# Side chains at the interface of a nanobody and a DUF1902 protein

The target is a bacterial DUF1902 domain-containing protein: MSVIFEATIKVDNTNSWFIELKDTVDGRVELCEDLDVFEVKMLELSQDYGGNVDEVKWLKDDNVSPIIIDEIRIKMAQTKAKIEEERGESLTPKDSL

The starting nanobody, numbered sequentially along its chain, is: EVQVVESGGGLVQPGGSLRLSCAASGFPFDVGPLTIGWYRQAPGNQHERVAIIASLGRIKYPDSVKGRFTISRDNAKNTGYLQMNSLKSEDTAVYYCATLAKGAEKVYYLYWGQGTQVTVSS

Predicted structure:
Amino acid sequence: MSVIFEATIKVDNTNSWFIELKDTVDGRVELCEDLDVFEVKMLELSQDYGGNVDEVKWLKDDNVSPIIIDEIRIKMAQTKAKIEEERGESLTPKDSL
Amino acid sequence: EVQVVESGGGLVQPGGSLRLSCAASGFPFDVGPLTIGWYRQAPGNQHERVAIIASLGRIKYPDSVKGRFTISRDNAKNTGYLQMNSLKSEDTAVYYCATLAKGAEKVYYLYWGQGTQVTVSS
């Protein structure tokens, strides 16, 4: 049995994008308002499969503009320079108290 | 051949501290910064997220551990750390490290370690 997640890019009635993450094996659906939530939900859904996810299929609704798709692609790309800049000053950032 | 291995668990008295490590190795290519999550499970309970550091550096904690636990990572070593201070008996659980690595466009690699036991008991 293949473990397949579907990540569908959608826009709400205010034209803000979000990701609908669906586990196609058990039908769980998570709504992700940004890529950080998406990463969290990917990990949490995958735990039932020991982290073994065979594919993440990317989809989009018809009303999602190419500009939104490009914005998401840029945010998905990791920028080594930005992360190294942030780490060069503090390797253990404090969370809120 | 990718391995995710937790270490640093053990028995500690209430109020004590432990530092967990999560070493990810065996990638056949240069992965970018890992998303690293720490989860715990006590018998009869669901997994609870106790810390996550996202690939771009955003960190989240639930209220149950906020102010007591600190997540960090060393991207050069693909290693995550969980500093646990002011430990309580309620923190007793198996602690799991989970990692998400991004490959080429839209390809994700998700790995879970096998867990390390943390026991807080007088």
């Amino acid at each position: 049995m293949s473990v397949i997640f579907e990540a569908t890019i959608k826009v709400d009635n205010t034209n803000s994008w979000f990701i609908e993450l669906k586990d196609t094996v058990d039908g769980r659906v998570e709504l992700c308002e940004d890529l950080d939530v998406f990463e969290v939900k990917m990990l949490e859904l995958s735990q039932d499969y020991g982290g073994n996810v065979d594919e993440v299929k990317w989809l989009k609704d018809d009303n999602v503009s190419p500009i939104i798709i490009d914005e998401i692609r840029i945010k998905m790309a990791q920028t080594k320079a930005k992360i190294e800049e942030e780490r060069g000053e503090s390797l253990t950032p404090k969370d809120s108290l | 051949e990718v391995q995710v291995v937790e270490s640093g668990g053990g028995l500690v008295q209430p109020g004590g501290s432990l530092r967990l490590s999560c070493a990810a190795s065996g990638f056949p290519f240069d992965v970018g910064p890992l998303t690293i999550g720490w989860y715990r499970q006590a018998p009869g309970n669901q997994h609870e997220r106790v810390a996550i550091i996202a690939s771009l550096g955003r960190i989240k904690y639930p209220d149950s551990v906020k102010g007591r636990f600190t997540i960090s990572r060393d991207n050069a070593k693909n290693t995550g750390y969980l500093q646990m201070n002011s430990l309580k008996s309620e923190d007793t659980a198996v602690y799991y490290c989970a990692t998400l690595a991004k490959g080429a466009e839209k390809v994700y690699y998700l790995y879970w370690g096998q867990g390390t036991q943390v026991t807080v008991s007088s």

All structures and binding outcomes here are predictions, with no experiment behind them.

## CDR2 and CDR3

Computationally, the binder carrying A54F and K106F binds far better than the starting design. In CDR2, F54 keeps alanine's contact with target D36 and also reaches V40. In CDR3, K106 rests only against target W58, whereas F106 lies among I9, W58, I72, R73 and M76 and makes a backbone hydrogen bond to W58. An aromatic ring plausibly suits this largely nonpolar patch, although the pose shifts and both substitutions may contribute. This variant becomes the parent, the best design so far, on which further substitutions are made.

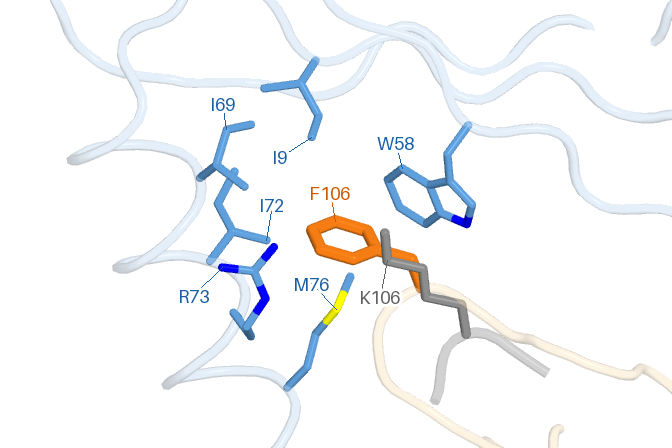
K106F is shown with the old side chain in gray, the new one in orange, and target I9, W58, I69, I72, R73 and M76 in blue. Each close-up shows one of several predicted models, with close polar atoms joined by dashes; the text goes by what most predictions agree on, which may be fewer bonds.

For the binder carrying L56S and G103N, predicted association is favored over the parent. L56 in CDR2 leans on target Q78, while the smaller, polar serine only grazes D36 and T79. Position 103 in CDR3 has no lasting contact before or after. The gain may come from a shift in pose that brings binder R49 and I52 against target V40, and binder F54 against target E39. Both substitutions are carried forward.

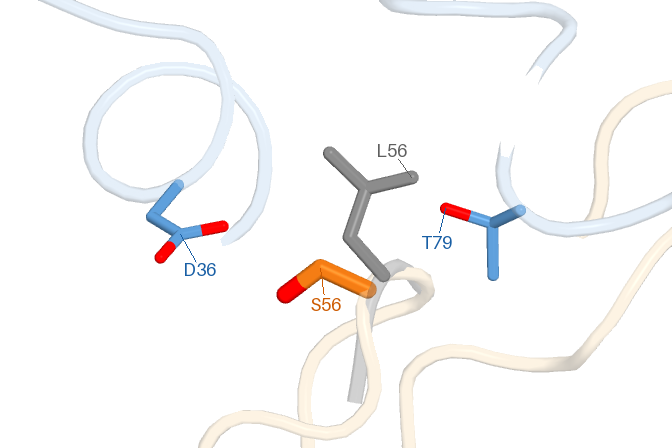
L56S is shown near target D36 and T79, with the old binder overlaid on the new pose.

## CDR1, CDR3 and neighboring positions

In predicted binding, the D30E and G37D variant is severely impaired. Both positions belong to CDR1. E30 loses the contact that D30 makes with target T92, and D37 presses a carboxylate against target L43, which glycine only brushes. Placing a charge against a nonpolar side chain is a likely cost. The pose also moves, and binder Y39 loses its hydrogen bond to target E44. The parent stays.

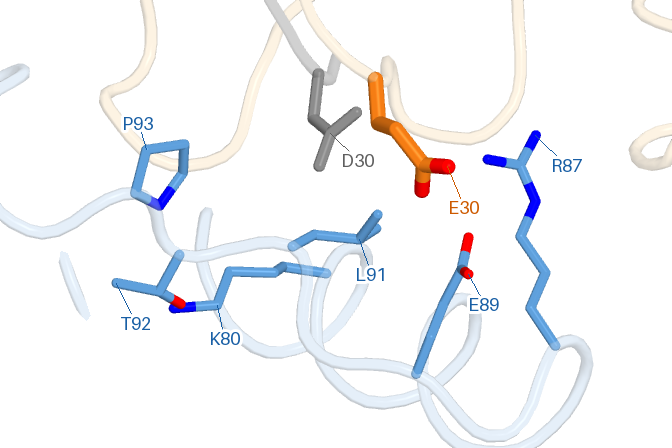
D30E is shown with target K80, R87, E89 and T92.

Taken as a pair, P33L and F106E appear binding-neutral in the prediction. P33 in CDR1 sits against target K80 and I83, but leucine only skims I83. E106 gives up the backbone hydrogen bond to target W58 and the packing against R73 and M76. In the shifted pose, binder V31 gains a backbone hydrogen bond to target R87, and binder L34 meets target I83, which may offset those losses. Neither substitution is kept.

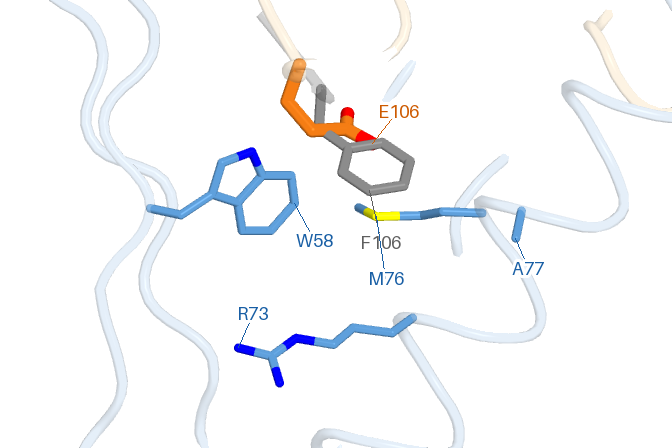
F106E is shown with target W58, R73, M76 and A77.

With G32Y and A98M applied, binding is expected to fall sharply. Locally, both add contacts. Y32 in CDR1 rests on target K80, which glycine hardly reaches, and hydrogen-bonds to E84. M98 in CDR3 keeps alanine's contact with target L43 and extends to Q47. The larger side chains may displace the binder, however, since the pose changes and its W112 loses a hydrogen bond to target S46. The parent is retained.

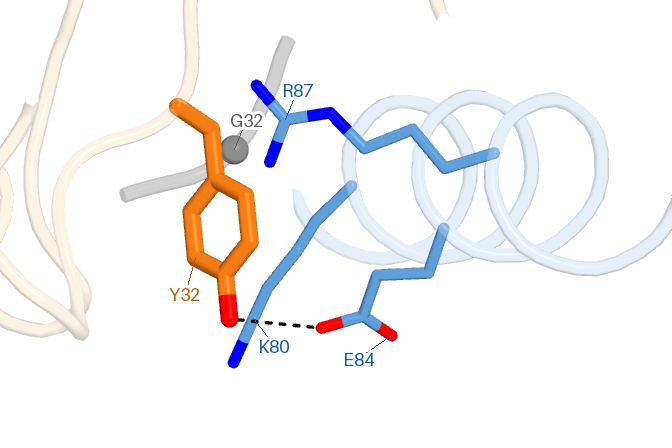
G32Y is shown with target K80, E84 and R87.

## Around target V40, L43 and G51

The binder carrying I52V and Y111F is computed to bind less well than the parent, and is set aside. V52 in CDR2 still meets target V40, and position 111 in CDR3 remains at the edge of the target loop around G51. These local contacts do little to explain the result. Farther away, binder F106 loses its backbone hydrogen bond to target W58, and binder K102 leaves target M76.

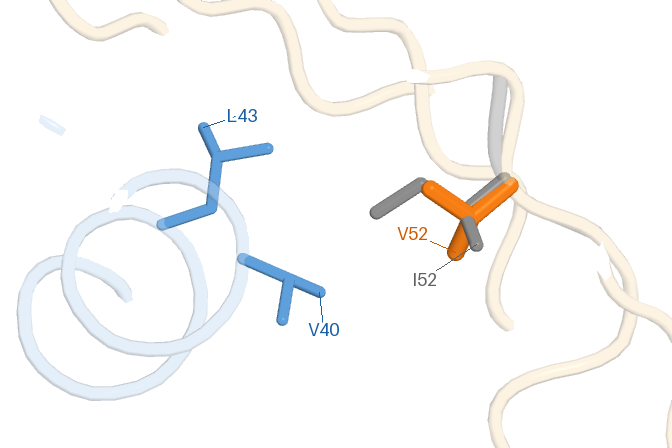
I52V is shown with target V40 and L43.

For the binder carrying L100I and L110Y, modelled association is strongly disfavored. Both CDR3 leucines cover target M42 and L43. Isoleucine, which branches closer to the backbone, loses M42, while the tyrosine keeps the contacts of L110 and adds target G51. The pose shifts, and binder S55 loses its backbone hydrogen bond to target E39. Shape therefore seems to matter here as well as hydrophobicity. The leucines stay.

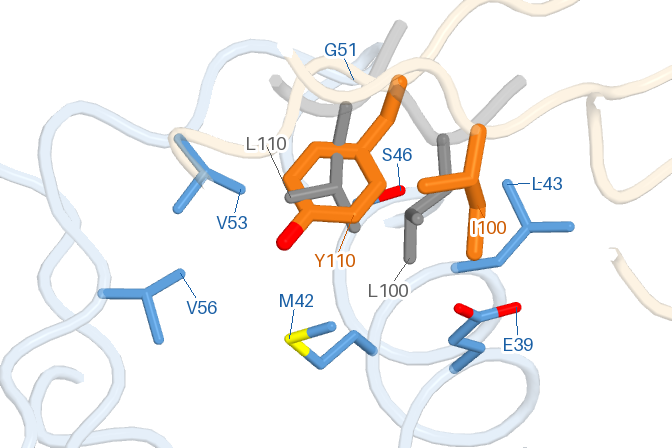
L100I and L110Y are shown with target E39, M42, L43, S46, G51 and V53.

In terms of predicted binding, the D30K and L110R variant is greatly impaired. K30 trades a contact with target T92 for a salt bridge to E89. R110 still reaches target S46 and V53 but leaves M42 and L43, whose nonpolar surface probably suits leucine better than a charged group. As the pose moves, binder H47 parts from target Q47, and binder R49 and I52 from target V40. The parent is unchanged.

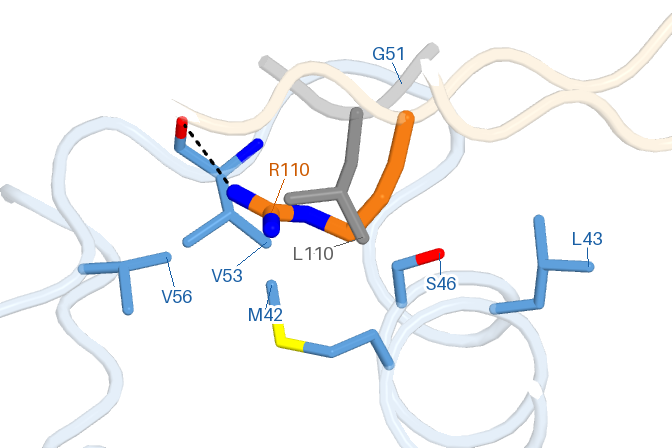
L110R is shown with target M42, L43, S46 and V53.

## The CDR1 and CDR2 rim, and position 106

Taken on its own, F29S is predicted to favor binding. Neither side chain at this CDR1 position makes a persistent contact with the target, so the effect is presumably indirect. In CDR3, A104 gains target A77 and F106 settles against target W58 and I69, while binder R49 and I52 let go of target V40. The contacts do not reveal how the serine brings this about. The variant becomes the new parent.

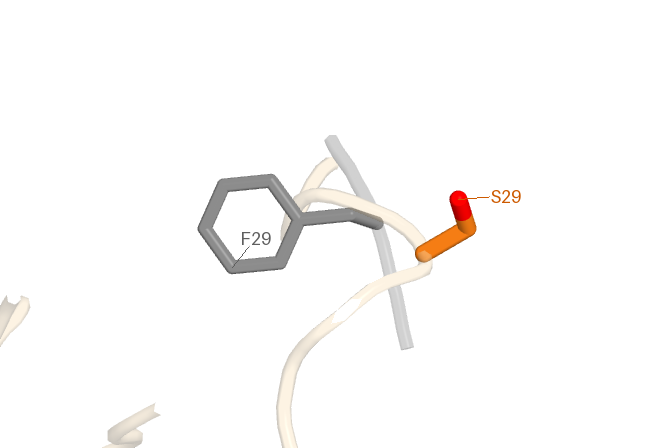
F29S is shown with no target residue near enough to draw.

With R58Q and F106I applied, predicted binding is reduced. The neutral glutamine in CDR2 cannot keep arginine's salt bridge to target D36. I106 retains target W58 and M76 but loses I69, I72, R73 and the backbone hydrogen bond to W58. Either the lost charge pair or the thinner packing could be responsible, and neither substitution is kept.

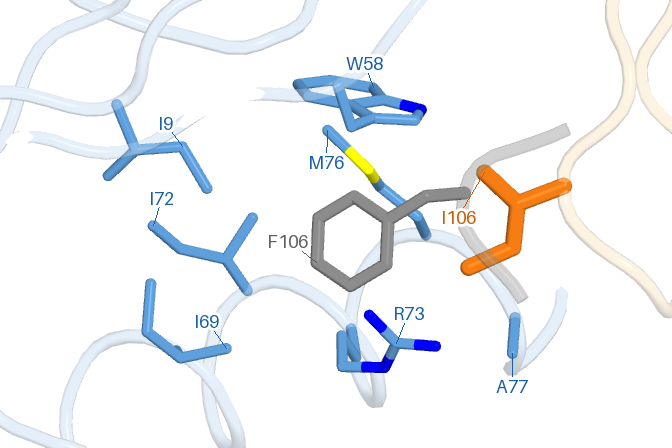
F106I is shown with target W58, I69, I72, R73 and M76.

Computationally, the binder carrying G32T and S56H compares unfavorably with the parent. Neither original residue holds a stable contact in this parent, whereas T32 meets target I83 and H56 hydrogen-bonds to target D36. Meanwhile, binder P33, A98 and A104 lose target T79, L43 and A77, respectively. The added contacts at the rim may cost more than they supply, and the parent stays.

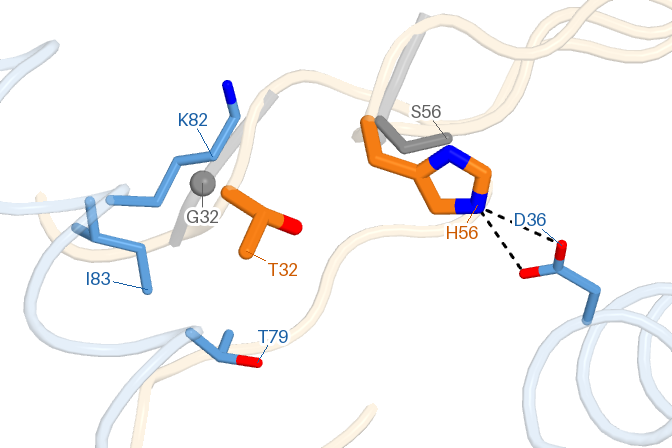
G32T and S56H are shown with target D36, T79, K82 and I83, with the old binder overlaid on the new pose.

For the binder carrying I59L, predicted association is on par with the parent. Neither isomer at this CDR2 position engages the target consistently, which fits an exchange of similar side chains having little effect. I59 is retained.

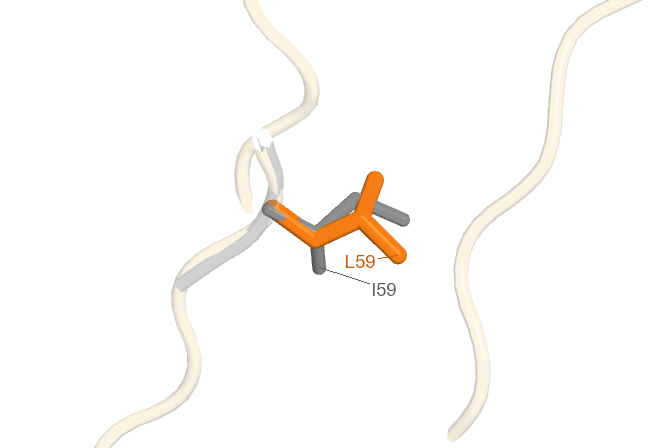
I59L is shown with no target residue within drawing range.

## The patch around target W58 and the adjacent helix

Modelled binding of the F106K variant is impaired. Lysine still lies against target W58 and M76, but it loses I69, I72 and the backbone hydrogen bond, and it brings a positive charge close to target R73. Because this variant changes only position 106, it shows that phenylalanine is preferred to the starting lysine in this parent, probably through fuller packing and less repulsion. F106 stays.

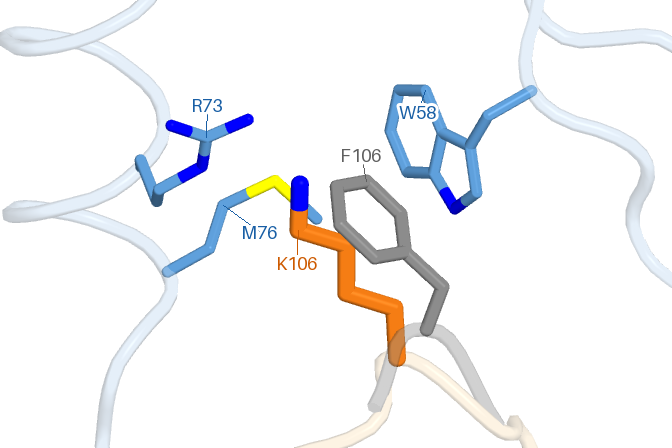
F106K is shown with target W58, R73 and M76, with the old binder superposed on the new pose.

Taken together, F106P and Y108F appear to leave predicted binding about the same. Proline keeps only the packing against target W58. F108, also in CDR3, loses target E39 but preserves tyrosine's contacts with F38, M42, V56, W58 and M76. Binder T35, F54 and S55 all gain interactions with target E39, which may compensate. The ring at 106 is thus dispensable in some combinations, but the parent is not replaced.

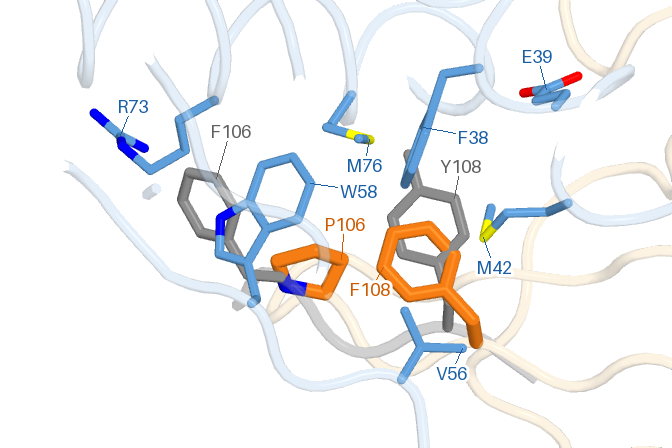
F106P and Y108F are shown with target F38, E39, M42, V56, W58 and M76.

With A104G and F106K applied, binding is expected to be greatly reduced. G104 loses alanine's contact with target A77, and K106 now leaves the W58 patch, only brushing target V56. Binder K102 also loses its salt bridge to target E39. The drop is larger than for F106K alone, perhaps because glycine loosens a loop that has already lost an anchor. Neither substitution is carried forward.

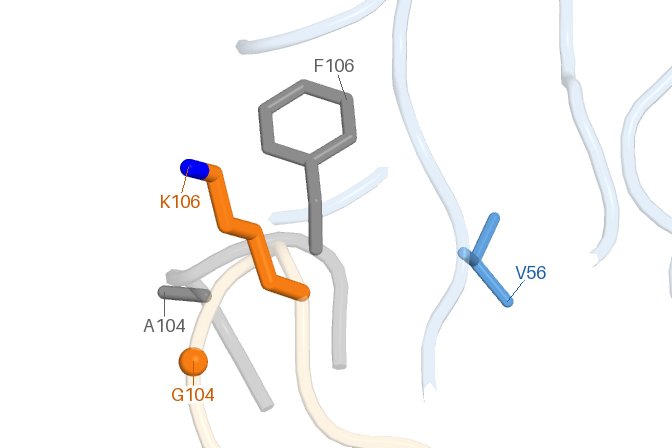
A104G and F106K are shown near target V56, with the old binder overlaid on the new pose.

The binder carrying F106L is computed to bind less favorably than the parent. Leucine preserves the backbone hydrogen bond and the packing against target W58 and M76, yet it does not reach I69, I72 or R73. With no charge introduced, the result suggests that the size and shape of the ring contribute beyond its nonpolar character. The parent keeps F106.

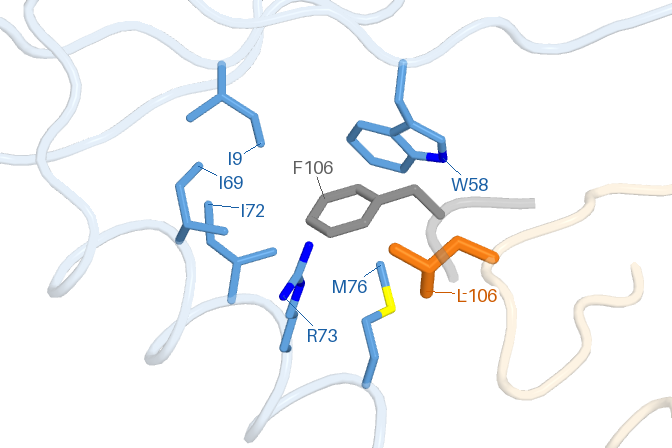
F106L is shown with target I9, W58, I69, I72, R73 and M76.

For the binder carrying F54L and Y108V, predicted association is favored over the parent. L54 keeps target D36 and exchanges V40 for E39. V108 holds target F38 and V56 but gives up E39, M42, W58 and M76. The smaller side chains may let the binder sit better on the helix: its T35 meets target E39, its S55 regains a backbone hydrogen bond to that glutamate, and its Y39 reaches target L43. The two effects cannot be separated, and both substitutions are kept.

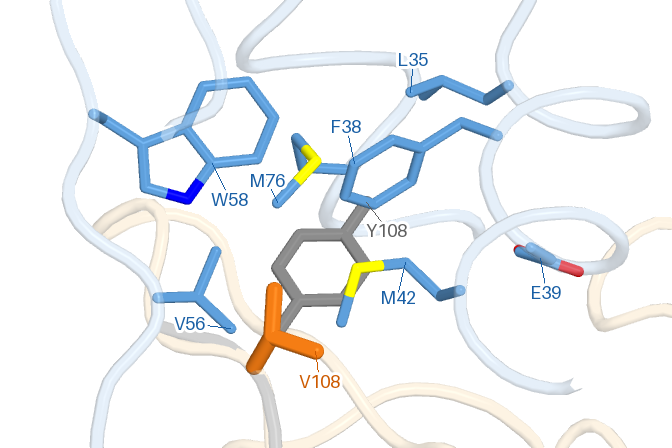
Y108V is shown with target F38, E39, M42, V56, W58 and M76.

## The whole interface

The best design overall carries F29S, A54L, L56S, G103N, K106F and Y108V. Its interface is modelled with confidence, and it is predicted to bind far better than the starting nanobody.

Its sequence is: EVQVVESGGGLVQPGGSLRLSCAASGFPSDVGPLTIGWYRQAPGNQHERVAIILSSGRIKYPDSVKGRFTISRDNAKNTGYLQMNSLKSEDTAVYYCATLAKNAEFVVYLYWGQGTQVTVSS

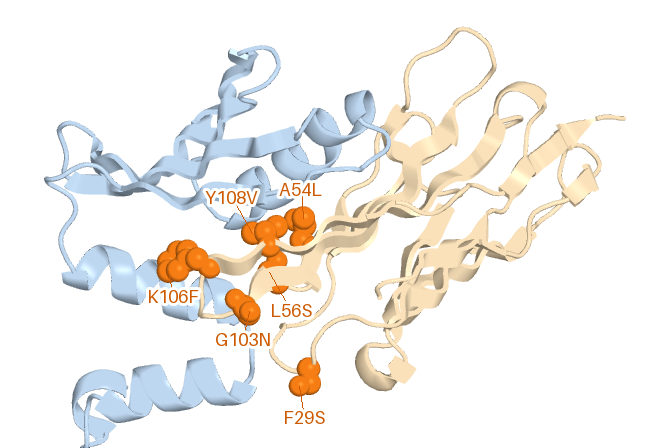
The final complex is shown with the target in pale blue, the binder in pale orange, and side chains that differ from the start as orange spheres.

The predictions favor a binder that covers target M42 and L43 with aliphatic side chains, here A98, L100 and L110, and surrounds them with polar partners. Binder T35 and S55 hydrogen-bond to target E39, binder S56 to target D36, and binder W112 to target S46. The basic residues R58, K102 and R49 pair with target D36, E39 and E44, respectively.

Between target W58 and the helix bearing I69, I72 and M76, the predictions prefer phenylalanine at binder position 106 to lysine or leucine, although glutamate and proline each break even alongside a second substitution. They also favor serine at 29, leucine at 54 together with valine at 108, and serine at 56 together with asparagine at 103.

The changes to avoid are inferred mostly from paired substitutions: charge against target L43 from binder position 37 or 110, added bulk at 32 together with 56 or 98, reshaping of the leucines at 100 and 110, and glycine at 104 alongside lysine at 106. A new local contact is favored only if the rest of the predicted interface does not lose more in making room for it.